# An antibody Fv against a Marinobacter PilZ domain-containing protein

The target is a PilZ domain-containing protein from Marinobacter.

Target sequence: MEHRLSKRIPGRVSLLVFKRGMPVATGLVQDASRRGVFVATDYDDVKLNQTVELELYYPDRTMESLRRLKAHVVRKSEQGIGLDFDMVENDALCIAHLLQWLQQHPKAQRHYSPMH

Starting Fv, with the heavy and light chains each numbered sequentially: VH: QVQLVESGGGVVRPGRSLRLSCAASGFTFSKTPMNWVRQAPGKGLEWVAYIMNQGDVKYYRDSVKGRFTISRDDSKNTLYLQMNSLRTEDTAVYYCARLNTSYSESNPRLFAMDVWGLGTTVTVSS VL: DIVMTQSPLSLSVTPGEPASISCRSSQSLVSDIGDNVLDWYLQKPGHSPQLLIYLASNRFSGVPDRFSGSGSGTEYTLKISRVEAEDVGVYYCMQMFQLPPTFGQGTKLEIK

Predicted starting complex, target first:
């Protein structure tokens, strides 16, 4: 599949960032594509190529198996971190579900609550 | 100098409540995830609860879920453990410990509980 | 939950001799980037625990170089090349790779 066909879809999905099995930060998906995701967060204790896991919180009832994504850091900025799914193992349904959610819920900003 | 000091332990009857405090100094508490770990007399270490550095993201061992509440007040550099419906099996020394995720040249990949408090003793007996 | 099993649970060592403590996990502790996410702690008599080794093999700052950690996957070892009197206490392996964090049962080290 040609990577240049991946369109970034904007939106908002709340998440936790996991590092080495422990949650270390909150964040917000701001856009995603088949190749990766940009997460708005003030967490800056990451390095390029470091792997993190994301636990996504969809406002509706989403199966637990669709809420976890692994990615590695490809960019750092003041606004957040750019993550790439390449070279990490993900269930393709997890990425597809995220992209479908973002397309169906542009600017979904109801409630940010990673514990609920 | 990094320091953690627990307080609030005591002797109580089953079914009662206690609130433990952990005063932190010498590091940026608000950016630091925190743990409670306990040790029953003559027994090993047992993790109790974890609270993330931001917000109210919290995790508990199964045996204390619904009875214990971990919390923090970042303006006071203080970690708390509210323990309700205490049982005799909750008798232990309770330690707070920070999860250090900071990069340093001496410990470049640290991600561990590097500083522990002195402990406070909780005794639950009838 | 990941079960951490230590052996031996107790050992008695002549000063100057080596000691070896094993830790087995019920699941792999290897991260996606190849780290072995296992820590070792020492609790000296009357004291709170102190970190010795992180990520299976990294000595924490200030820990003497006679302490070393090794292992991967589900099997890990802490070695003390020459035991000293100050090394007396209980040694715990611990994982924070998966919630809930879990400790081994502890290994009590005594001097003969």
């Amino acid at each position: 599949m040609e990577h240049r066909l991946s369109k970034r879809i904007p939106g908002r999905v709340s998440l936790l960032v996991f590092k080495r099995g422990m949650p270390v930060a909150t964040g917000l998906v701001q856009d995603a594509s088949r190749r990766g995701v940009f997460v708005a967060t003030d967490y800056d204790d990451v390095k390029l190529n470091q792997t993190v896991e994301l636990e996504l919180y969809y406002p509706d009832r989403t199966m637990e198996s669709l809420r976890r994504l692994k990615a590695h850091v490809v960019r750092k900025s003041e606004q957040g971190i750019g993550l790439d799914f390449d070279m990490v193992e993900n269930d393709a349904l997890c990425i597809a579900h995220l992209l479908q959610w973002l397309q169906q819920h542009p600017k979904a900003q109801r409630h940010y609550s990673p514990m609920h | 100098q990094v320091q953690l000091v627990e307080s609030g332990g005591g002797v109580v009857r089953p079914g009662r409540s206690l609130r433990l405090s952990c005063a932190a100094s010498g590091f940026t508490f608000s950016k630091t995830p925190m743990n409670w770990v306990r040790q029953a007399p003559g027994k090993g270490l047992e993790w109790v609860a974890y609270i993330m550095n931001q917000g109210d993201v919290k995790y508990y061992r199964d045996s204390v879920k619904g009875r214990f509440t971990i919390s923090r007040d970042d303006s006071k550099n203080t970690l708390y453990l509210q323990m309700n419906s205490l049982r005799t099996e909750d008798t232990a020394v309770y330690y707070c410990a920070r999860l250090n995720t900071s990069y340093s040249e001496s410990n470049p990949r640290l991600f561990a509980m590097d500083v522990w408090g002195l402990g406070t003793t909780v005794t639950v007996s009838s | 939950d990941i079960v951490m099993t230590q052996s031996p649970l107790s050992l008695s060592v002549t000063p100057g001799e080596p000691a070896s403590i094993s830790c087995r996990s019920s699941q792999s502790l290897v991260s996606d980037i190849g780290d072995n996410v296992l820590d070792w702690y020492l609790q000296k008599p009357g004291h709170s625990p102190q970190l010795l080794i992180y990520l299976a093999s990294n000595r924490f700052s200030g820990v003497p170089d006679r302490f070393s950690g090794s292992g991967s996957g589900t099997e890990y070892t802490l070695k003390i090349s020459r035991v000293e009197a100050e090394d007396v206490g209980v040694y715990y392996c611990m994982q924070m790779f998966q919630l809930p964090p879990t400790f081994g049962q502890g290994t009590k080290l005594e001097i003969k």

All structures and binding effects described here come from prediction rather than measurement.

## 1. Light V37K

With light V37K introduced, the predicted affinity of the binder for the target falls. The valine, in CDR-L1, only grazes target R20, and the lysine mutant cannot be placed reliably on the target. A longer, positively charged side chain beside an arginine plausibly brings both crowding and repulsion. The starting design remains the running best.

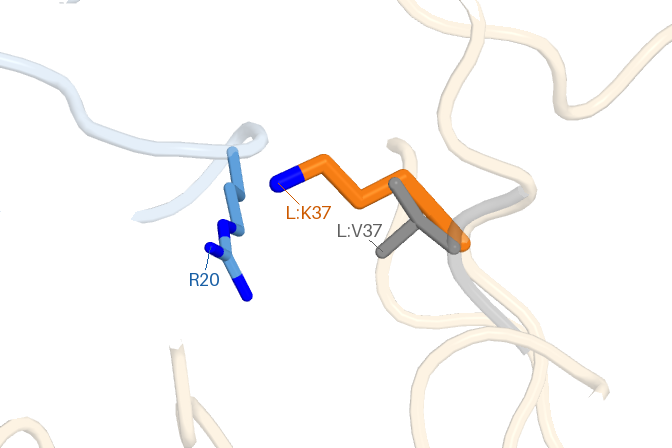
Light V37K is laid onto the earlier design's pose near target R20, with the old side chain gray, the new one orange and the target residue blue. Only one of the repeated predictions is pictured each time, with dashes for its possible hydrogen bonds; the description keeps to bonds found in a majority of the models.

## 2. Heavy Y59T

For heavy Y59T, computed binding to the target is lower. The CDR-H2 tyrosine rests against target P23, a pairing in which an aromatic face suits the proline ring. The mutant has no dependable bound structure, but threonine is probably too short to supply that surface. Tyrosine stays.

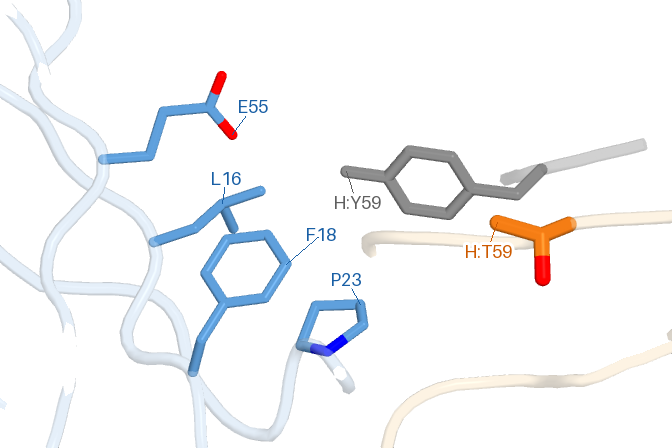
Heavy Y59T is shown with target L16, F18, P23 and E55.

## 3. Heavy M52L

Here heavy M52L raises predicted binding. Methionine at this CDR-H2 position lies against target L16, P23, V24 and A25, a nonpolar patch of strand residues. Leucine gives up L16 and keeps the other three, and its less flexible side chain may fit them at a smaller cost in mobility.

Elsewhere, heavy K31 gains a salt bridge to target D44, while heavy T101 and S102 gain hydrogen bonds to target Y43 and D45, respectively. Heavy Y50 loses its packing against target P23, light P101 leaves target M22, and a backbone hydrogen bond between heavy R109 and target R20 disappears. The benefit may therefore reflect a wider resettling. This mutant becomes the running best.

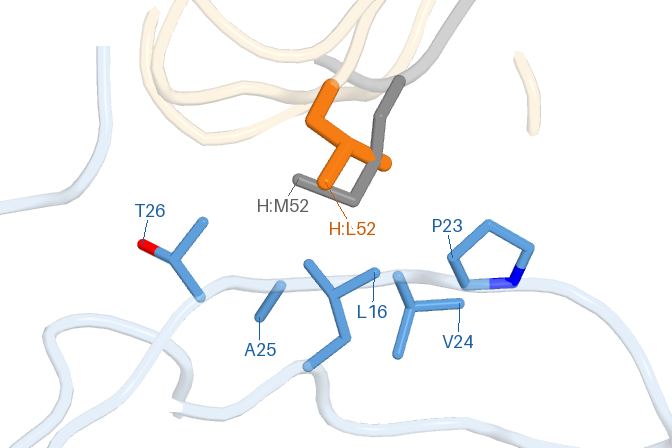
Heavy M52L is shown with target L16, P23, V24, A25 and T26.

## 4. Heavy Y103T

The modelled interaction made by the heavy Y103T mutant roughly keeps the strength of the running best. The CDR-H3 tyrosine contacts target V46, K47 and Q50 and hydrogen-bonds to Q50, whereas threonine retains only the K47 contact. The ring's extra interactions thus appear to contribute little on balance. The replacement is not kept.

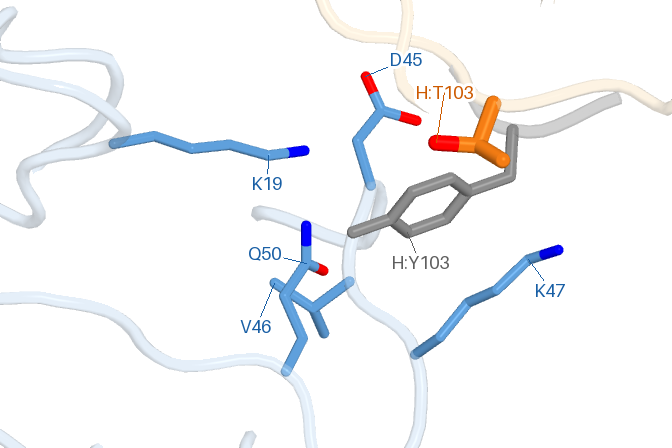
Heavy Y103T appears beside target K19, D45, V46, K47 and Q50.

## 5. Heavy Y59W

The predicted affinity conferred by heavy Y59W about equals that of the running best. Tryptophan preserves the contact with target P23 and extends to target L16, but heavy L52 loses P23 and heavy V57 loses L16. The larger ring seems to take over surface that its neighbours already cover. Together with the threonine result, this suggests that the position needs a broad side chain and that either ring will serve. Tyrosine is retained.

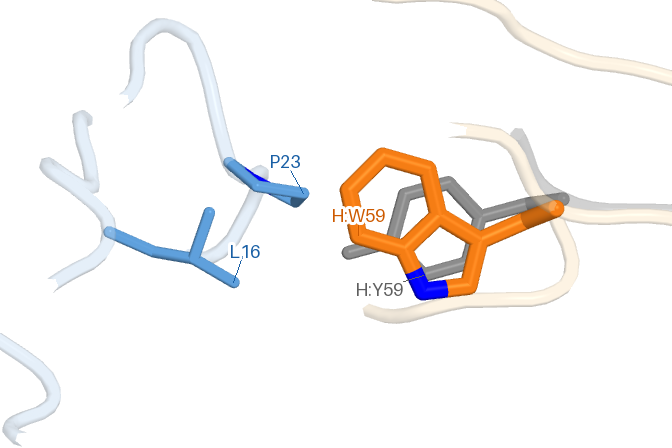
Heavy Y59W is shown with target L16 and P23.

## 6. Light F97Y

Computed binding with light F97Y holds. At this CDR-L3 position, both rings make only glancing contact with target R20, G21 and M22. The added hydroxyl finds no hydrogen-bond partner on the target, which fits the neutral result. The running best is unchanged.

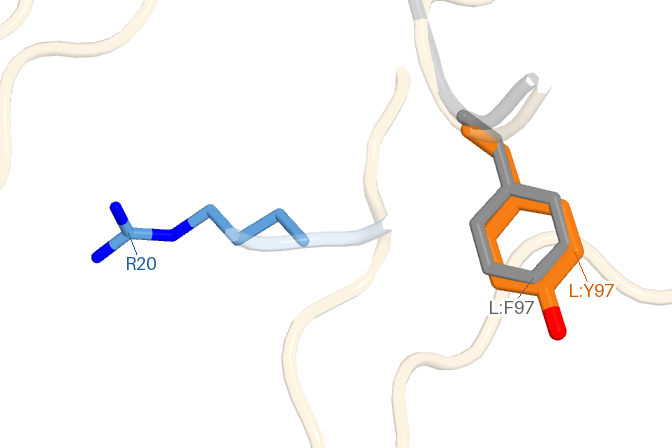
Light F97Y appears beside target R20.

## 7. Heavy L52Y

With heavy L52Y introduced, predicted affinity falls sharply. Leucine sits against target P23, V24 and A25, whereas the tyrosine mutant yields no trustworthy binding arrangement. Since both methionine and leucine fit here, the likely difficulty is a bulky, rigid ring in a space suited to an aliphatic chain. Leucine stays.

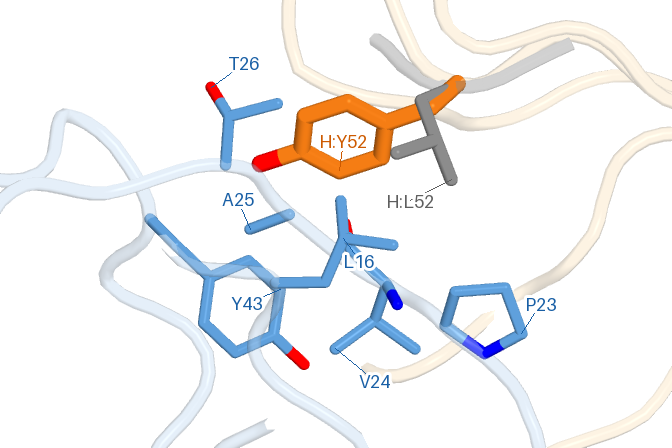
Heavy L52Y is laid onto the earlier design's pose, with target L16, P23, V24, A25, T26 and Y43.

## 8. Heavy N53Y

For heavy N53Y, modelled binding to the target is steady. The CDR-H2 asparagine only brushes target V24 and A25. Tyrosine lies against target A25, D42 and Y43, forming hydrogen bonds to D42 and the backbone of Y43. Heavy Y50 also regains packing against target P23, and heavy Q54 hydrogen-bonds to the backbone of target T26. The contacts do not explain why this richer interface brings no advantage, and the replacement is set aside.

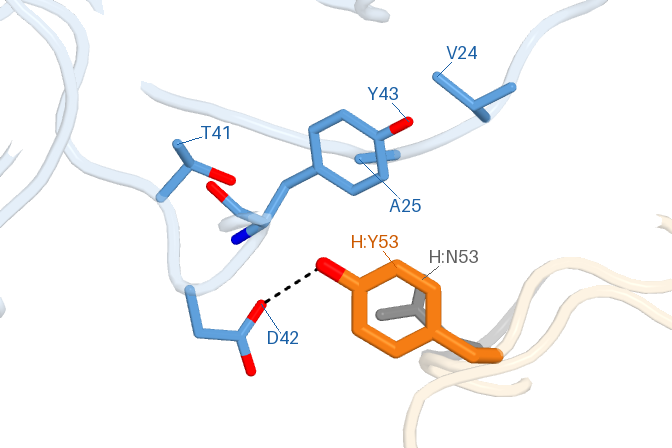
Heavy N53Y is shown with target V24, A25, T41, D42 and Y43.

## 9. Heavy Y50F

Here heavy Y50F greatly lowers predicted binding. The CDR-H2 tyrosine leans on target M22 and hydrogen-bonds to the backbone of target P23. Phenylalanine lacks only the hydroxyl, yet the mutant's placement becomes uncertain. That hydrogen bond is therefore probably an anchor, satisfying a backbone polar group amid nonpolar side chains. Tyrosine is kept.

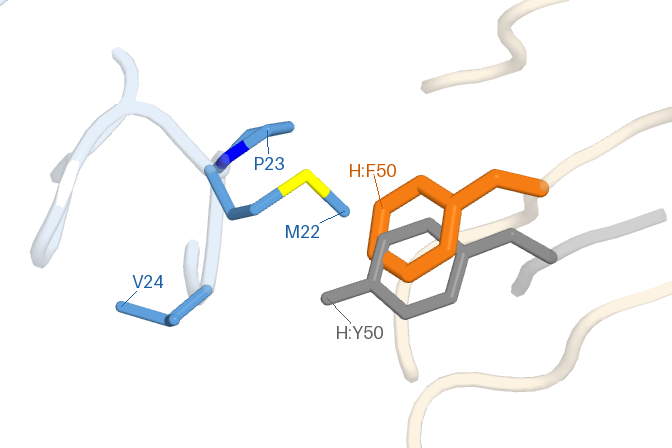
Heavy Y50F appears with target M22, P23 and V24.

## 10. Light D32E

The interaction made by the light D32E mutant is predicted to keep about the strength of the running best. Either acid at this CDR-L1 position contacts target K70 and forms a salt bridge with it. Glutamate avoids the aspartate's close approach to the like-charged target E53, and heavy Y50 regains packing against target P23, but these shifts bring no evident benefit. Aspartate remains.

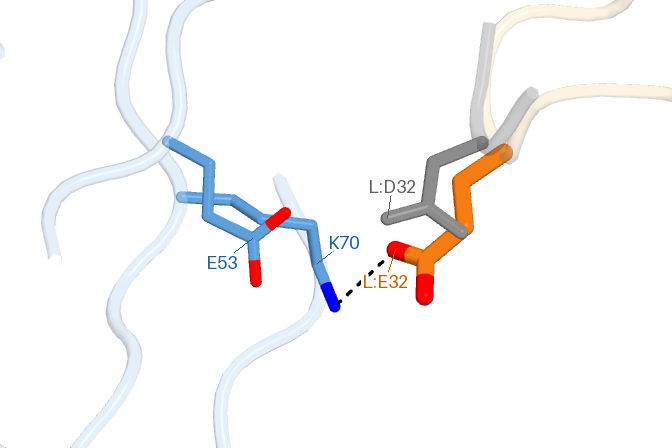
Light D32E is shown with target E53 and K70.

## 11. Light L55D

The computed affinity conferred by light L55D is level with that of the running best. In CDR-L2, leucine's packing against target R20 gives way to a salt bridge with the same arginine. The three contacts lost with heavy M52L return, and light D32 is no longer close to target E53. An arginine offers both a hydrocarbon stem and a charged tip, and the new ion pair may merely repay the lost packing and the cost of desolvating an acid. Leucine is retained.

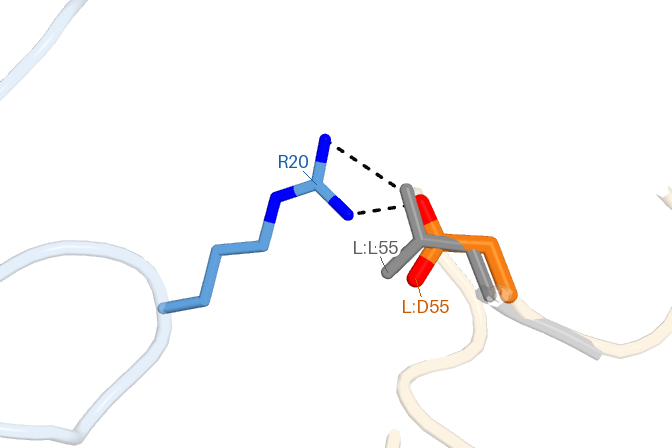
Light L55D appears beside target R20.

## 12. Light D32S

Predicted binding with light D32S holds. Serine still touches target K70, but it gives up both the salt bridge and the like-charge approach to target E53. Heavy Y50 again picks up packing against target P23. With aspartate, glutamate and serine all faring alike, charge at this position seems to matter little. The running best stands.

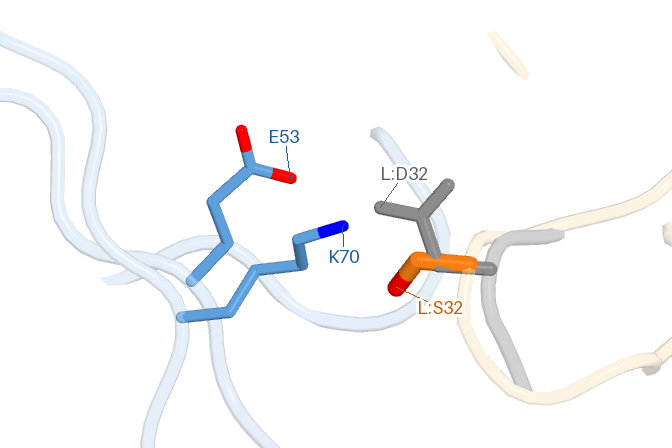
Light D32S is shown with target E53 and K70.

## 13. Heavy F111Q

With heavy F111Q introduced, the modelled affinity of the binder rises. The CDR-H3 phenylalanine spreads over target K19, R20, M22 and V24. Glutamine packs against K19 alone but adds a hydrogen bond to its backbone, while light D35 and F97 settle against target R20. A well-placed polar bond, with closer packing around the arginine, appears to outweigh the ring's broad coverage. The replacement joins heavy M52L in the running best.

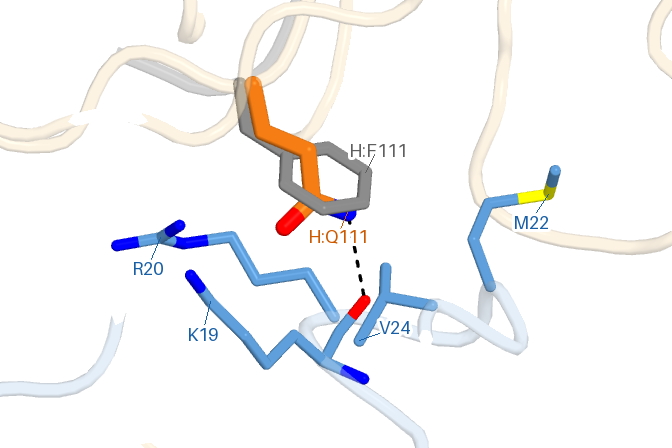
Heavy F111Q is shown with target K19, R20, M22 and V24.

## 14. Heavy S102I

For heavy S102I, predicted binding to the target is far lower. The CDR-H3 serine hydrogen-bonds to target D45, and no reliable complex emerges for the mutant. Isoleucine cannot make that bond, but the damage may come as much or more from forcing a branched, nonpolar group against a carboxylate or from distorting the loop. Serine stays.

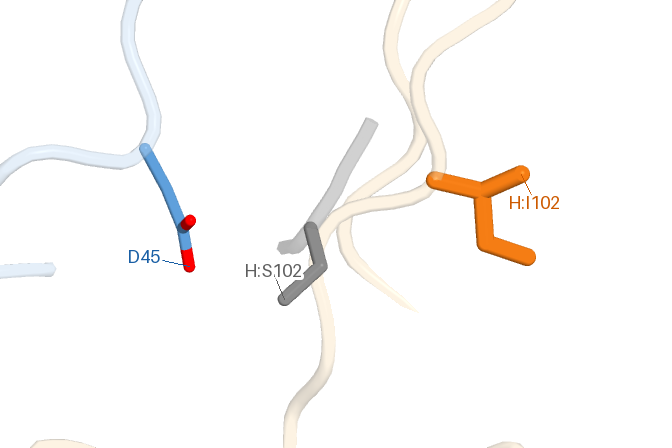
Heavy S102I is laid onto the earlier design's pose beside target D45.

## 15. Light I33D

Here light I33D raises computed binding. The CDR-L1 isoleucine simply rests on target T51. Aspartate keeps that contact and hydrogen-bonds to both the side chain and the backbone of the threonine, whose hydroxyl and amide are natural partners for a carboxylate.

Light D32 now also touches target T51 and is clear of target E53, and light P101 returns to target M22. The salt bridge from heavy K31 to target D44 and the hydrogen bond from heavy S102 to target D45 are lost, so neither seems essential. The replacement is carried into the running best.

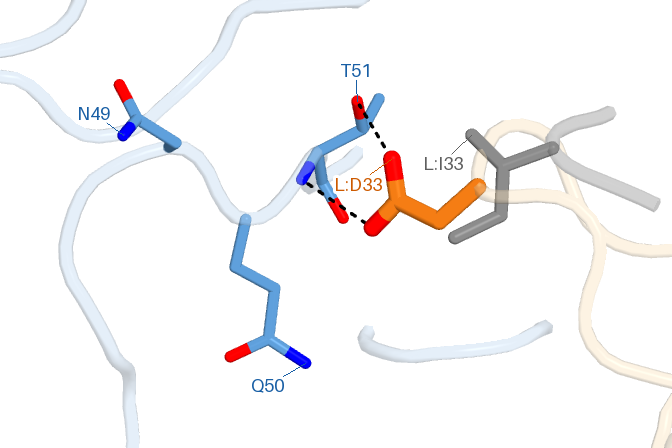
Light I33D appears with target N49, Q50 and T51.

## 16. Heavy Q111L

The predicted interaction made by the heavy Q111L mutant loses strength against the running best. Leucine still contacts target K19, but its side chain cannot hydrogen-bond to the backbone. Light S31 gains contact with target R20 as light F97 loses it, light P101 leaves target M22, and heavy T101 loses its hydrogen bond to target Y43. Glutamine outperforms both an aromatic and an aliphatic residue here, which points to its amide as the useful feature. It is kept.

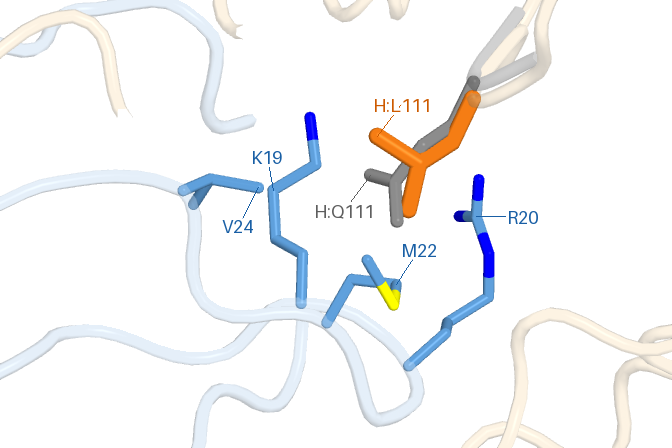
Heavy Q111L is shown with target K19, R20, M22 and V24.

## The resulting design

The best design overall carries heavy M52L, heavy F111Q and light I33D. It is predicted to bind far better than the starting Fv, and its interface is modelled with confidence.

Final sequences: VH: QVQLVESGGGVVRPGRSLRLSCAASGFTFSKTPMNWVRQAPGKGLEWVAYILNQGDVKYYRDSVKGRFTISRDDSKNTLYLQMNSLRTEDTAVYYCARLNTSYSESNPRLQAMDVWGLGTTVTVSS VL: DIVMTQSPLSLSVTPGEPASISCRSSQSLVSDDGDNVLDWYLQKPGHSPQLLIYLASNRFSGVPDRFSGSGSGTEYTLKISRVEAEDVGVYYCMQMFQLPPTFGQGTKLEIK

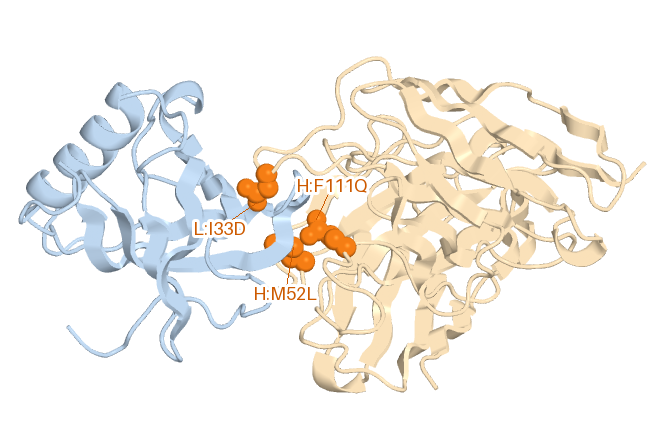
The whole final complex is shown with the target pale blue, the binder pale orange and the side chains that differ from the start as orange spheres.

## What this target wants from a binder

The predictions favor nonpolar packing over target M22 to A25, combined with hydrogen bonds to the backbone of the target's strands. Tyrosine at heavy 50 bonds to target P23, glutamine at heavy 111 to target K19, and aspartate at light 33 to target T51. For the packing, they favor leucine at heavy 52 and an aromatic ring at heavy 59.

There is more latitude at heavy 53 and 103 and at light 32, 55 and 97, where the replacements tried leave predicted binding about level even when salt bridges or hydrogen bonds come and go.

The predictions argue against removing the hydroxyl at heavy 50, putting a large ring at heavy 52 or shrinking heavy 59. They also disfavor a bulky nonpolar residue in place of serine at heavy 102, a purely hydrophobic side chain at heavy 111, and lysine at light 37, next to target R20.